# Designing a minibinder against a crustacean fatty-acid binding protein

The starting design is an 84-residue helical minibinder with this sequence: MSEEELDKLFDKFRAASNFAIAGINGPFSPDELSDMLTEEEAEKFFRYAEAFDEYYEEQGYDDDPSGVSDEDIKEFMRRMEELQ

Its target is a protein from Eucarida containing a cytosolic fatty-acid binding domain, modelled with this sequence: MRPIAIVSPSSSDASLLPGCSYPSTKMAKIAGTFNMTSSEGFDDFMKEIGVGMMMRKLGSTSKPEVTFAQKGDEWTMKTSTAMKTTEIKFMLGQEFDESTVDGRECKTTFTMEGDNLVQLQKSKGKEVKYTRSFSDTEMTMVCESNGVKCSRVYKRA

In silico complex, binder last:
């Protein structure tokens, strides 16, 4: 008894593979390098989350470069200053531990809310939320804690 | 501490502050300051930052960094070094 040989034509276009999805075109705008160009309300936001005046004064000229990169389901977020680069890795919807400049020890998640990348930091008695929107030319980050908001705009490199 | 040494420490604190503030917009680890500050300098950095807020609040100043100069911070640091 000979089995029937079943040979299906293969597609030359990977986009035709059922059940295999790449990030949406909207998520593709997240990847890239962004340089801060403007900031509004940031001092009041830093006061709200507990950053002291000496750091706020001495760090007031900080204009970090932020890079998002994706490899499969894993994202890398890098922040660079003139002196140092740091990074974290995350997966959407997966909580991780994060230490913050204001001394919080947080449980942090990154999720998508519509087209926006949302970072939520939860600590005892406090939530801090960063909402990042992306276009072909810019990333806008809205920072929010306890009703205090700031907006920081980055240009895509 | 000489004025030259104080100026160098101040410049280190500025660099550390710029790095720390960048961490609000991205990843931050306090242990990463070890590339920028010795263990003693890092202890001073955090201690002076906390003490500066209390000092300025006691002087009746608004909590507004635009009213604080680099020289104000250096004078504060000079006083803190004298208390060592």
């Amino acid at each position: 008894m000979r089995p029937i040989a079943i040979v299906s034509p293969s597609s030359s276009d990977a986009s035709l593979l059922p059940g295999c999805s790449y990030p949406s075109t909207k998520m593709a705008k997240i990847a890239g390098t962004f340089n801060m160009t403007s900031s509004e309300g940031f001092d009041d936001f830093m006061k709200e989350i507990g950053v002291g005046m000496m750091m706020r004064k001495l760090g007031s000229t900080s204009k970090p470069e932020v890079t998002f990169a994706q490899k499969g389901d894993e994202w890398t977020m890098k922040t660079s200053t003139a002196m140092k680069t740091t990074e974290i890795k995350f997966m959407l919807g997966q909580e991780f531990d994060e230490s913050t400049v204001d001394g919080r020890e947080c449980k942090t998640t990154f999720t998508m809310e519509g087209d926006n990348l949302v970072q939520l930091q939860k600590s005892k008695g406090k939530e801090v939320k960063y909402t990042r929107s992306f276009s072909d030319t810019e990333m806008t980050m809205v920072c929010e804690s306890n009703g205090v908001k700031c907006s920081r705009v980055y240009k895509r490199a | 501490m000489s004025e030259e040494e104080l100026d160098k420490l101040f410049d280190k604190f500025r660099a550390a502050s710029n790095f720390a503030i960048a961490g609000i917009n991205g990843p931050f680890s306090p242990d990463e300051l070890s590339d920028m500050l010795t263990e003693e300098e890092a202890e001073k950095f955090f201690r002076y930052a906390e003490a500066f807020d209390e000092y300025y609040e006691e002087q009746g100043y608004d909590d507004d960094p635009s009213g604080v100069s680099d020289e104000d911070i250096k004078e504060f640091m000079r006083r803190m070094e004298e208390l060592q």

The binder's first and third helices lie against a greasy helical stretch of the target that includes M53, M54, M55 and L58. Binder I21 and I24 reach target F42 and M46, while the loop after the first helix runs toward the target's strands. All structures here are predicted, and every verdict on binding comes from scoring their interfaces, not from experiment.

Each trial makes substitutions in the binder's parent sequence, meaning the best design so far.

## Trial 1

Binder P27 rests on target I88, and binder E32 only grazes target K84 and T86. What do P27G and E32Y do?

The score is essentially unchanged, so the parent sequence stays. G27 makes a backbone hydrogen bond to target E98, and Y32 meets target K84 and T86. These gains may simply offset the lost proline contact.

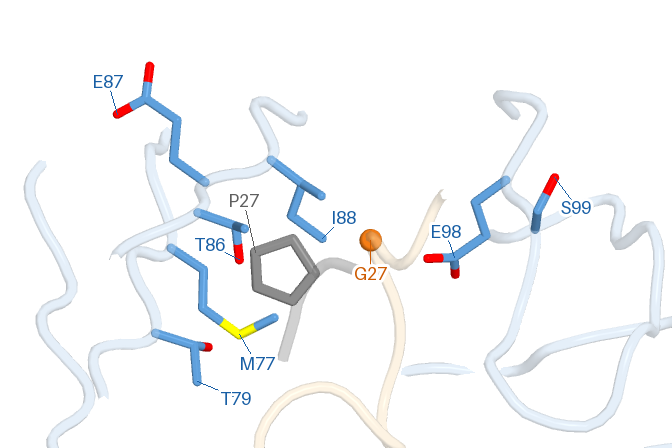
P27G is shown near target I88 and E98, with the old side chain gray, the new one orange and target residues blue. Dashes in these pictures mark polar contacts in a single prediction; the text counts only contacts that most of the models share.

## Trial 2

Binder N18 hydrogen-bonds to target S62, A20 brushes target V101, and Y56 lies against target M53. How does N18S with A20W and Y56F compare?

It is inferior by the score and is dropped. S18 retains only a backbone bond to target S62, F56 still meets target M53, and W20 spreads across target V51, M55, V101 and D102. Tryptophan may be too bulky here, but the contacts identify no clear culprit.

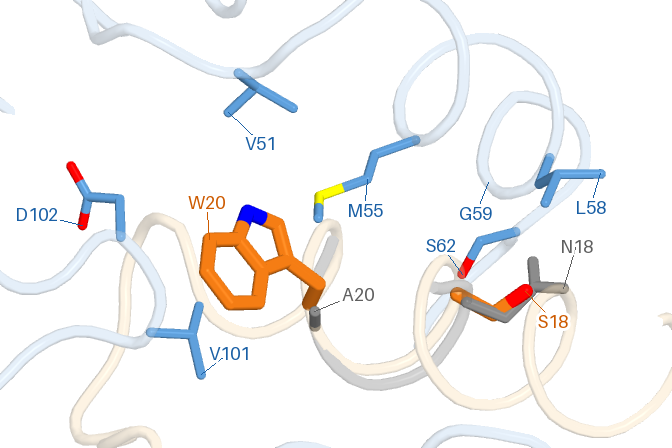
N18S and A20W are shown with target M55, S62, V101 and D102.

## Trial 3

In the binder's loop, N25 hardly reaches target M77, R132 and M141, while P27 sits on target I88. What follows from N25P and P27S?

The predicted effect is positive, and this becomes the parent sequence. P25 nestles against target Y130 and M141, with a backbone hydrogen bond to target Q119. S27 bonds to target E98 through both backbone and side chain. Proline may steady the loop while serine supplies a polar anchor, though their contributions cannot be separated.

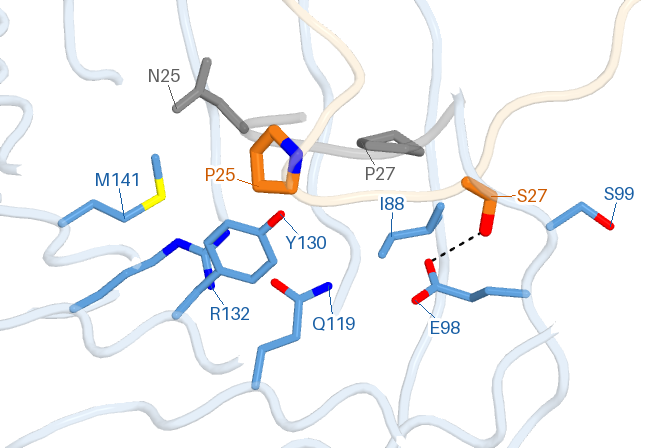
N25P and P27S are shown with target E98, Q119, Y130 and M141.

## Trial 4

Binder S17 touches target L58, N18 bonds to target S62, and G23 has no stable partner. Where do S17A, N18K and G23N leave the design?

The calculation favors them, and all three enter the parent sequence. A17 stays on target L58, and K18 lies along target G59 and S62. N23 touches target T79 and hydrogen-bonds to target T86, while binder E32 gains a salt bridge to target K84. The new polar contacts and alanine's preference for helices plausibly outweigh a few lost hydrophobic contacts.

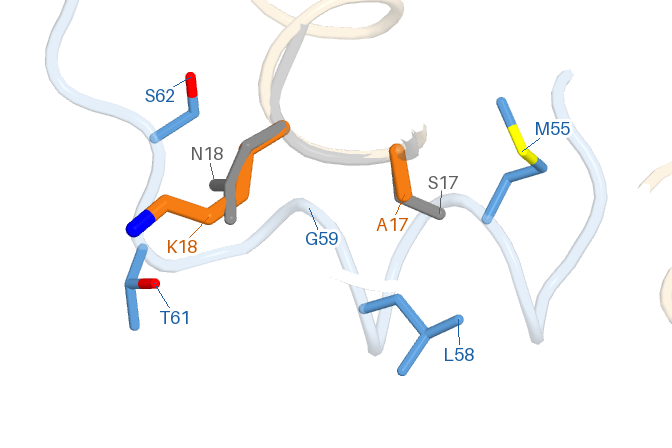
N18K and S17A are shown with target L58, G59 and S62.

## Trial 5

Binder A49 contacts target M54, P65 lies against target D43, M53 and K57, and D70 skims that same lysine. What is the effect of A49N, P65A and D70F?

The predicted effect is neutral, and the parent sequence stands. N49 bonds to the backbone of target M55, and F70 covers target K57 and L58. However, A65 makes little contact, and binder D63 loses its salt bridge to target R56. Gains and losses appear to cancel.

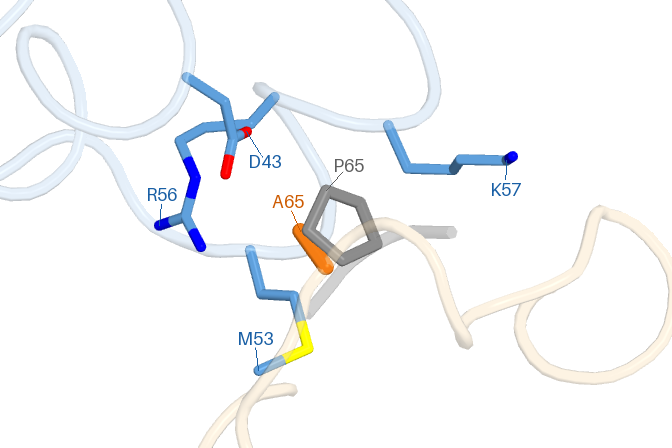
P65A is shown with target D43, M53, R56 and K57.

## Trial 6

Binder A20 now rests on target V101, and I21 sits among target F42, M46 and G59. How do A20M and I21V fare?

The calculation has no clear preference, so neither is kept. M20 extends to target M55, and V21 keeps the isoleucine's partners. Valine seems large enough for this hydrophobic site.

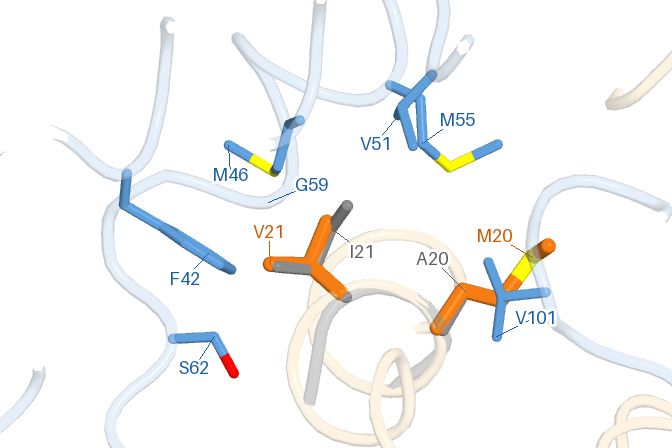
I21V and A20M are shown with target F42, M46, M55 and V101.

## Trial 7

Binder A49 touches target M54, D53 bonds to the backbone of target M53 and M54, and P65 meets target D43, M53 and K57. What happens with A49S, D53F and P65K?

This set is disfavored by the calculation and discarded. S49 scarcely reaches the target, F53 touches target M53 without hydrogen bonding, and K65 finds no lasting partner. Binder D63 and V68 also lose backbone bonds. This whole edge probably loosens, perhaps partly because lysine is a poor neighbor for target R56 and K57.

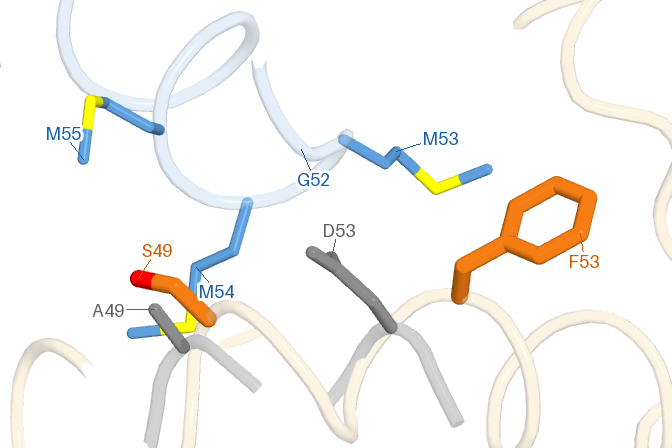
D53F and A49S are shown with target G52, M53, M54 and M55.

## Trial 8

Binder I21 contacts target F42, M46 and G59, and Y56 leans on target M53. What comes of I21V with Y56W?

The variant is about level by the score, leaving the parent sequence in place. Both new residues keep the old partners, so the larger ring apparently finds nothing more to grip.

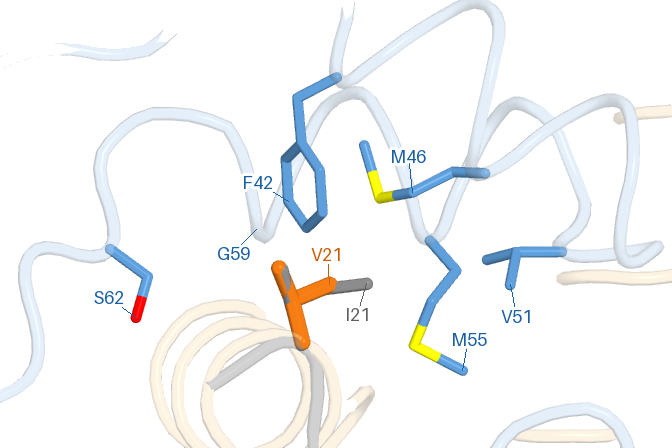
I21V is shown with target F42, M46 and G59.

## Trial 9

Binder A17 faces target L58, D53 bonds to the backbone of target M53 and M54, and P65 adjoins target D43, M53 and K57. What if A17L, D53L and P65L make each a leucine?

The predicted effect is strongly negative, and the variant is set aside. It has no reliably modelled placement, so its contacts cannot be read. Crowding at 17 or the loss of aspartate's hydrogen bonding could contribute.

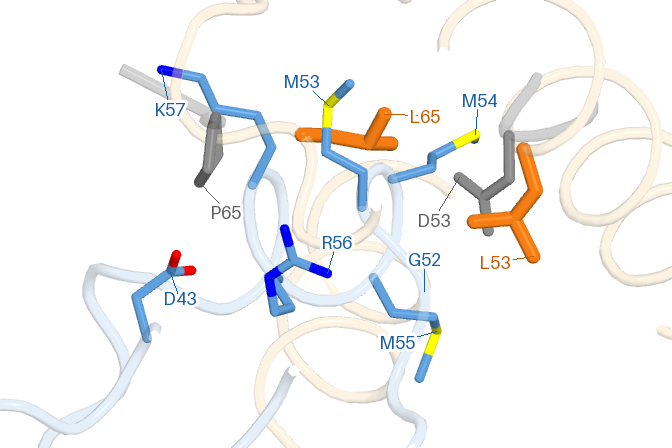
D53L and P65L are overlaid on the parent sequence's pose, near target D43, M53, M54 and K57.

## Trial 10

Binder I21 lies among target F42, M46 and G59, while E32 forms a salt bridge with target K84. How does the design respond to I21F and E32W?

It is far inferior by the score, and neither substitution is retained. F21 touches additional target residues, including V51, M55, R56 and S60, while W32 keeps only a backbone bond to target K84. The phenyl ring may overfill its site, since more contact need not mean a better fit.

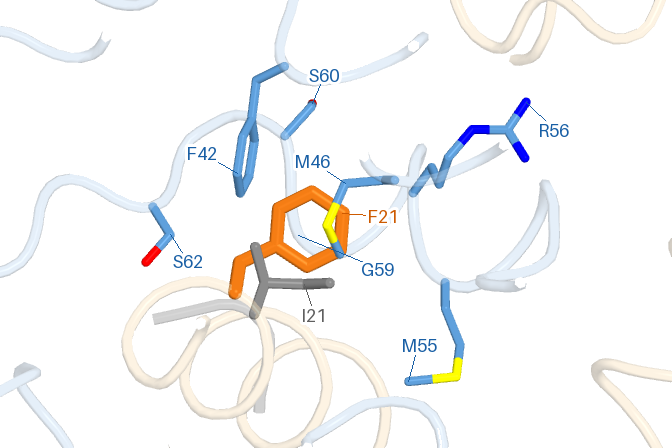
I21F is shown with target F42, M46, M55, R56 and G59.

## Trial 11

The same binder positions face target F42, M46 and G59 on one hand and target K84 on the other. What about I21V with E32M?

The score hardly moves, and the parent sequence remains. V21 preserves its contacts, and M32 gives up the salt bridge but keeps the backbone bond. That bridge thus looks dispensable, which points to aromatic bulk at one or both positions as the difficulty in trial 10.

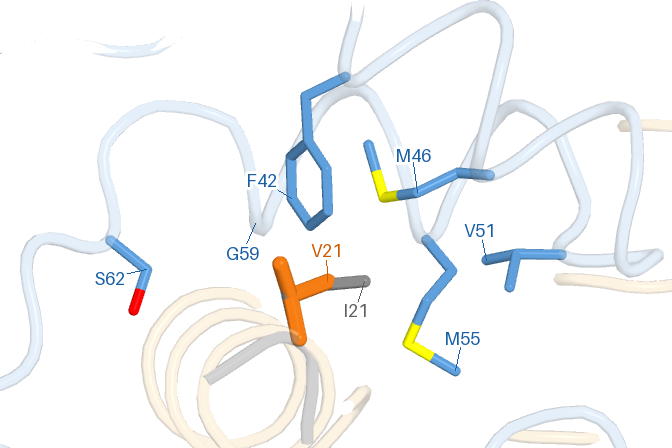
I21V is shown among target F42, M46, V51 and G59.

## Trial 12

Binder F13 grazes target M54 and L58, I24 contacts target F42, M46, V101 and Y130, and P65 meets target D43, M53 and K57. What do F13E, I24V and P65A bring?

The calculation strongly disfavors them and yields no dependable complex, so they are dropped. P65A was tolerated in trial 5, which makes the others likelier causes. Glutamate puts charge beside a greasy surface, and valine may underfill the site at 24.

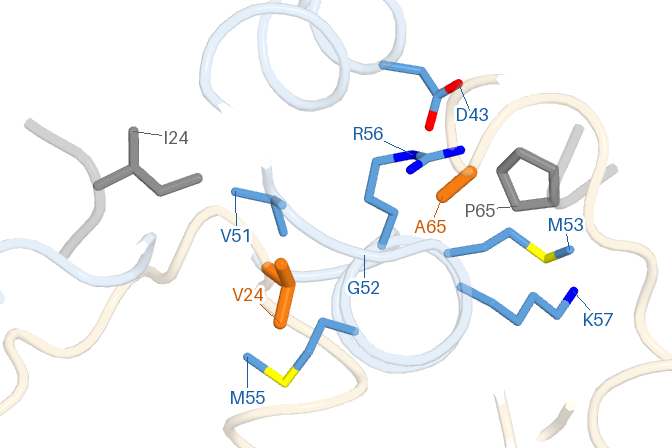
I24V and P65A are overlaid on the parent sequence's pose, near target D43, V51, M53 and K57.

## Trial 13

Binder A20 and F28 both touch target V101, F28 also pairs its backbone with target S99, and I73 lies on target M54, K57 and L58. How do A20V, F28Y and I73H perform?

Their predicted effect is sharply negative, and none is carried forward. The binder's position becomes uncertain. Adding polar groups at the hydrophobic contacts of 28 and 73 is a possible cause, though no substitution is isolated.

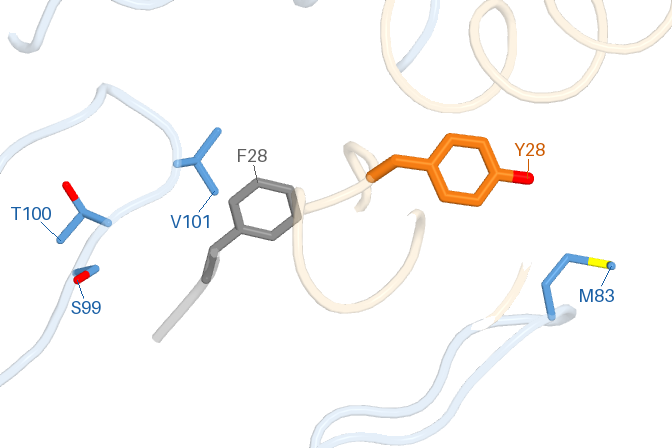
F28Y is overlaid on the parent sequence's pose, near target S99, T100 and V101.

## Trial 14

Binder A15 brushes target M83, I21 contacts target F42, M46 and G59, and S27 bonds to target E98. What results from A15V, I21T and S27Y?

By the score this variant is much inferior, so it is not kept. V15 settles against target M83. T21 bonds to the backbone of target G59 but loses target F42, and Y27 reaches target I88 while giving up the side-chain bond to target E98. Since the similarly sized valine is tolerated at 21, threonine's polarity is a suspect, as is the loss of serine.

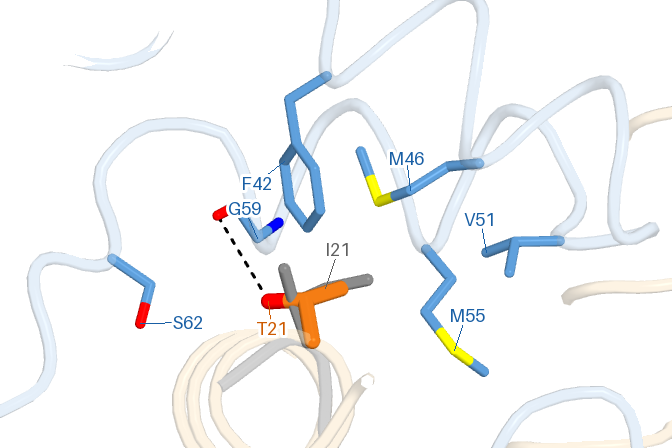
I21T is shown with target F42, M46 and G59.

## Trial 15

Binder P25 engages target Q119, Y130 and M141, G26 passes lightly by target E98 and T100, and F52 covers target M53 and M54. What do P25I, G26K and F52L change?

They are heavily disfavored by the calculation and discarded. No trustworthy arrangement of the two chains emerges. The proline-glycine pair may set a loop shape that other residues cannot easily adopt, although losing the ring at 52 could also matter.

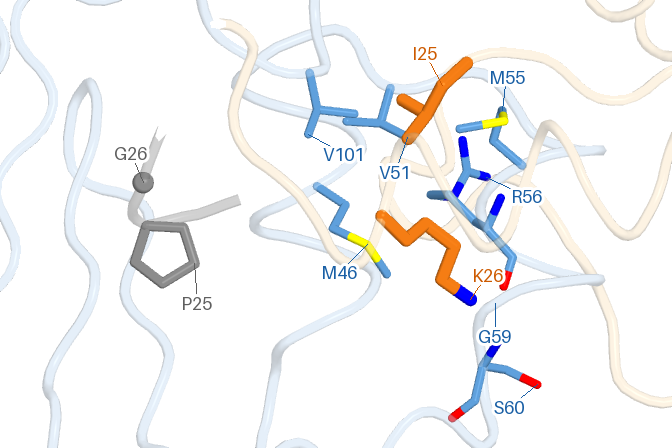
P25I and G26K are overlaid on the parent sequence's pose, with target M46, M55, G59 and V101 drawn.

## Trial 16

Binder A49 touches target M54, while D63 bonds to target K47 and forms a salt bridge with target R56. What is the result of A49N and D63S?

The predicted effect is negligible, and the parent sequence is retained. N49 again bonds to the backbone of target M55, while S63 makes only glancing contact. Either the gain balances the loss or neither matters much.

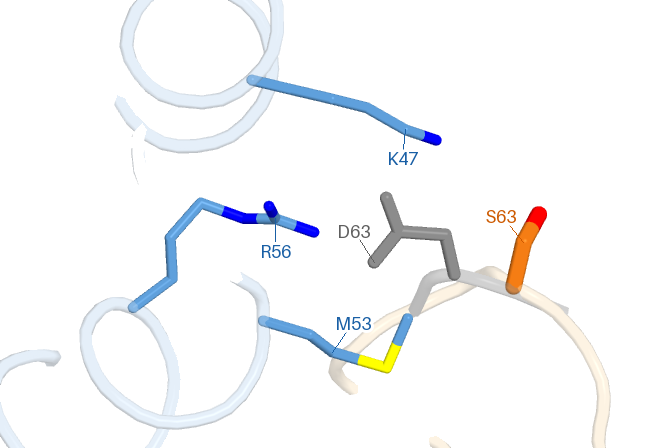
D63S is shown with target K47, M53 and R56.

## What this target wants from a binder

The best design comes from trial 4 and carries S17A, N18K, G23N, N25P and P27S. It is superior to the start by the score, and its interface is confidently predicted.

Its sequence is: MSEEELDKLFDKFRAAAKFAIANIPGSFSPDELSDMLTEEEAEKFFRYAEAFDEYYEEQGYDDDPSGVSDEDIKEFMRRMEELQ

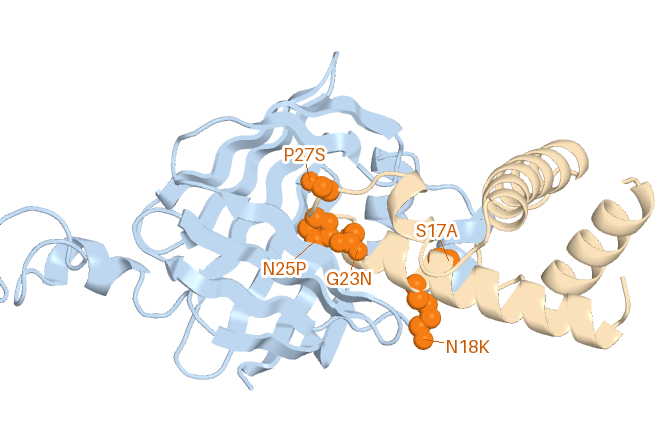
The final complex is shown with the target pale blue, the binder pale orange and side chains that differ from the start as orange spheres.

The predictions favor a closely fitted hydrophobic center. Binder 21 suits isoleucine or valine against target F42 and M46, with I24 beside it and F28 on target V101. Binder F45, F52, Y56 and I73 cover the target's M53 to L58 stretch, where alanine serves at binder 17 and tryptophan is tolerated at 56.

Along the target's strands, they favor a compact loop with short polar anchors: binder N23 toward target T86, P25 against target Y130 and M141, then G26, and S27 toward target E98. Binder K18 lies along target G59 and S62, and D53 is worth keeping beside the target's exposed backbone. The salt bridges from binder E32 and D63 appear less important.

The calculations caution against aromatic or polar residues at binder 21, tryptophan at 20, added polarity at 13, 28 or 73, large hydrophobic residues at 17 or 53, and replacing the proline-glycine pair. Each of these was tried alongside other substitutions, so the individual warnings remain inferences.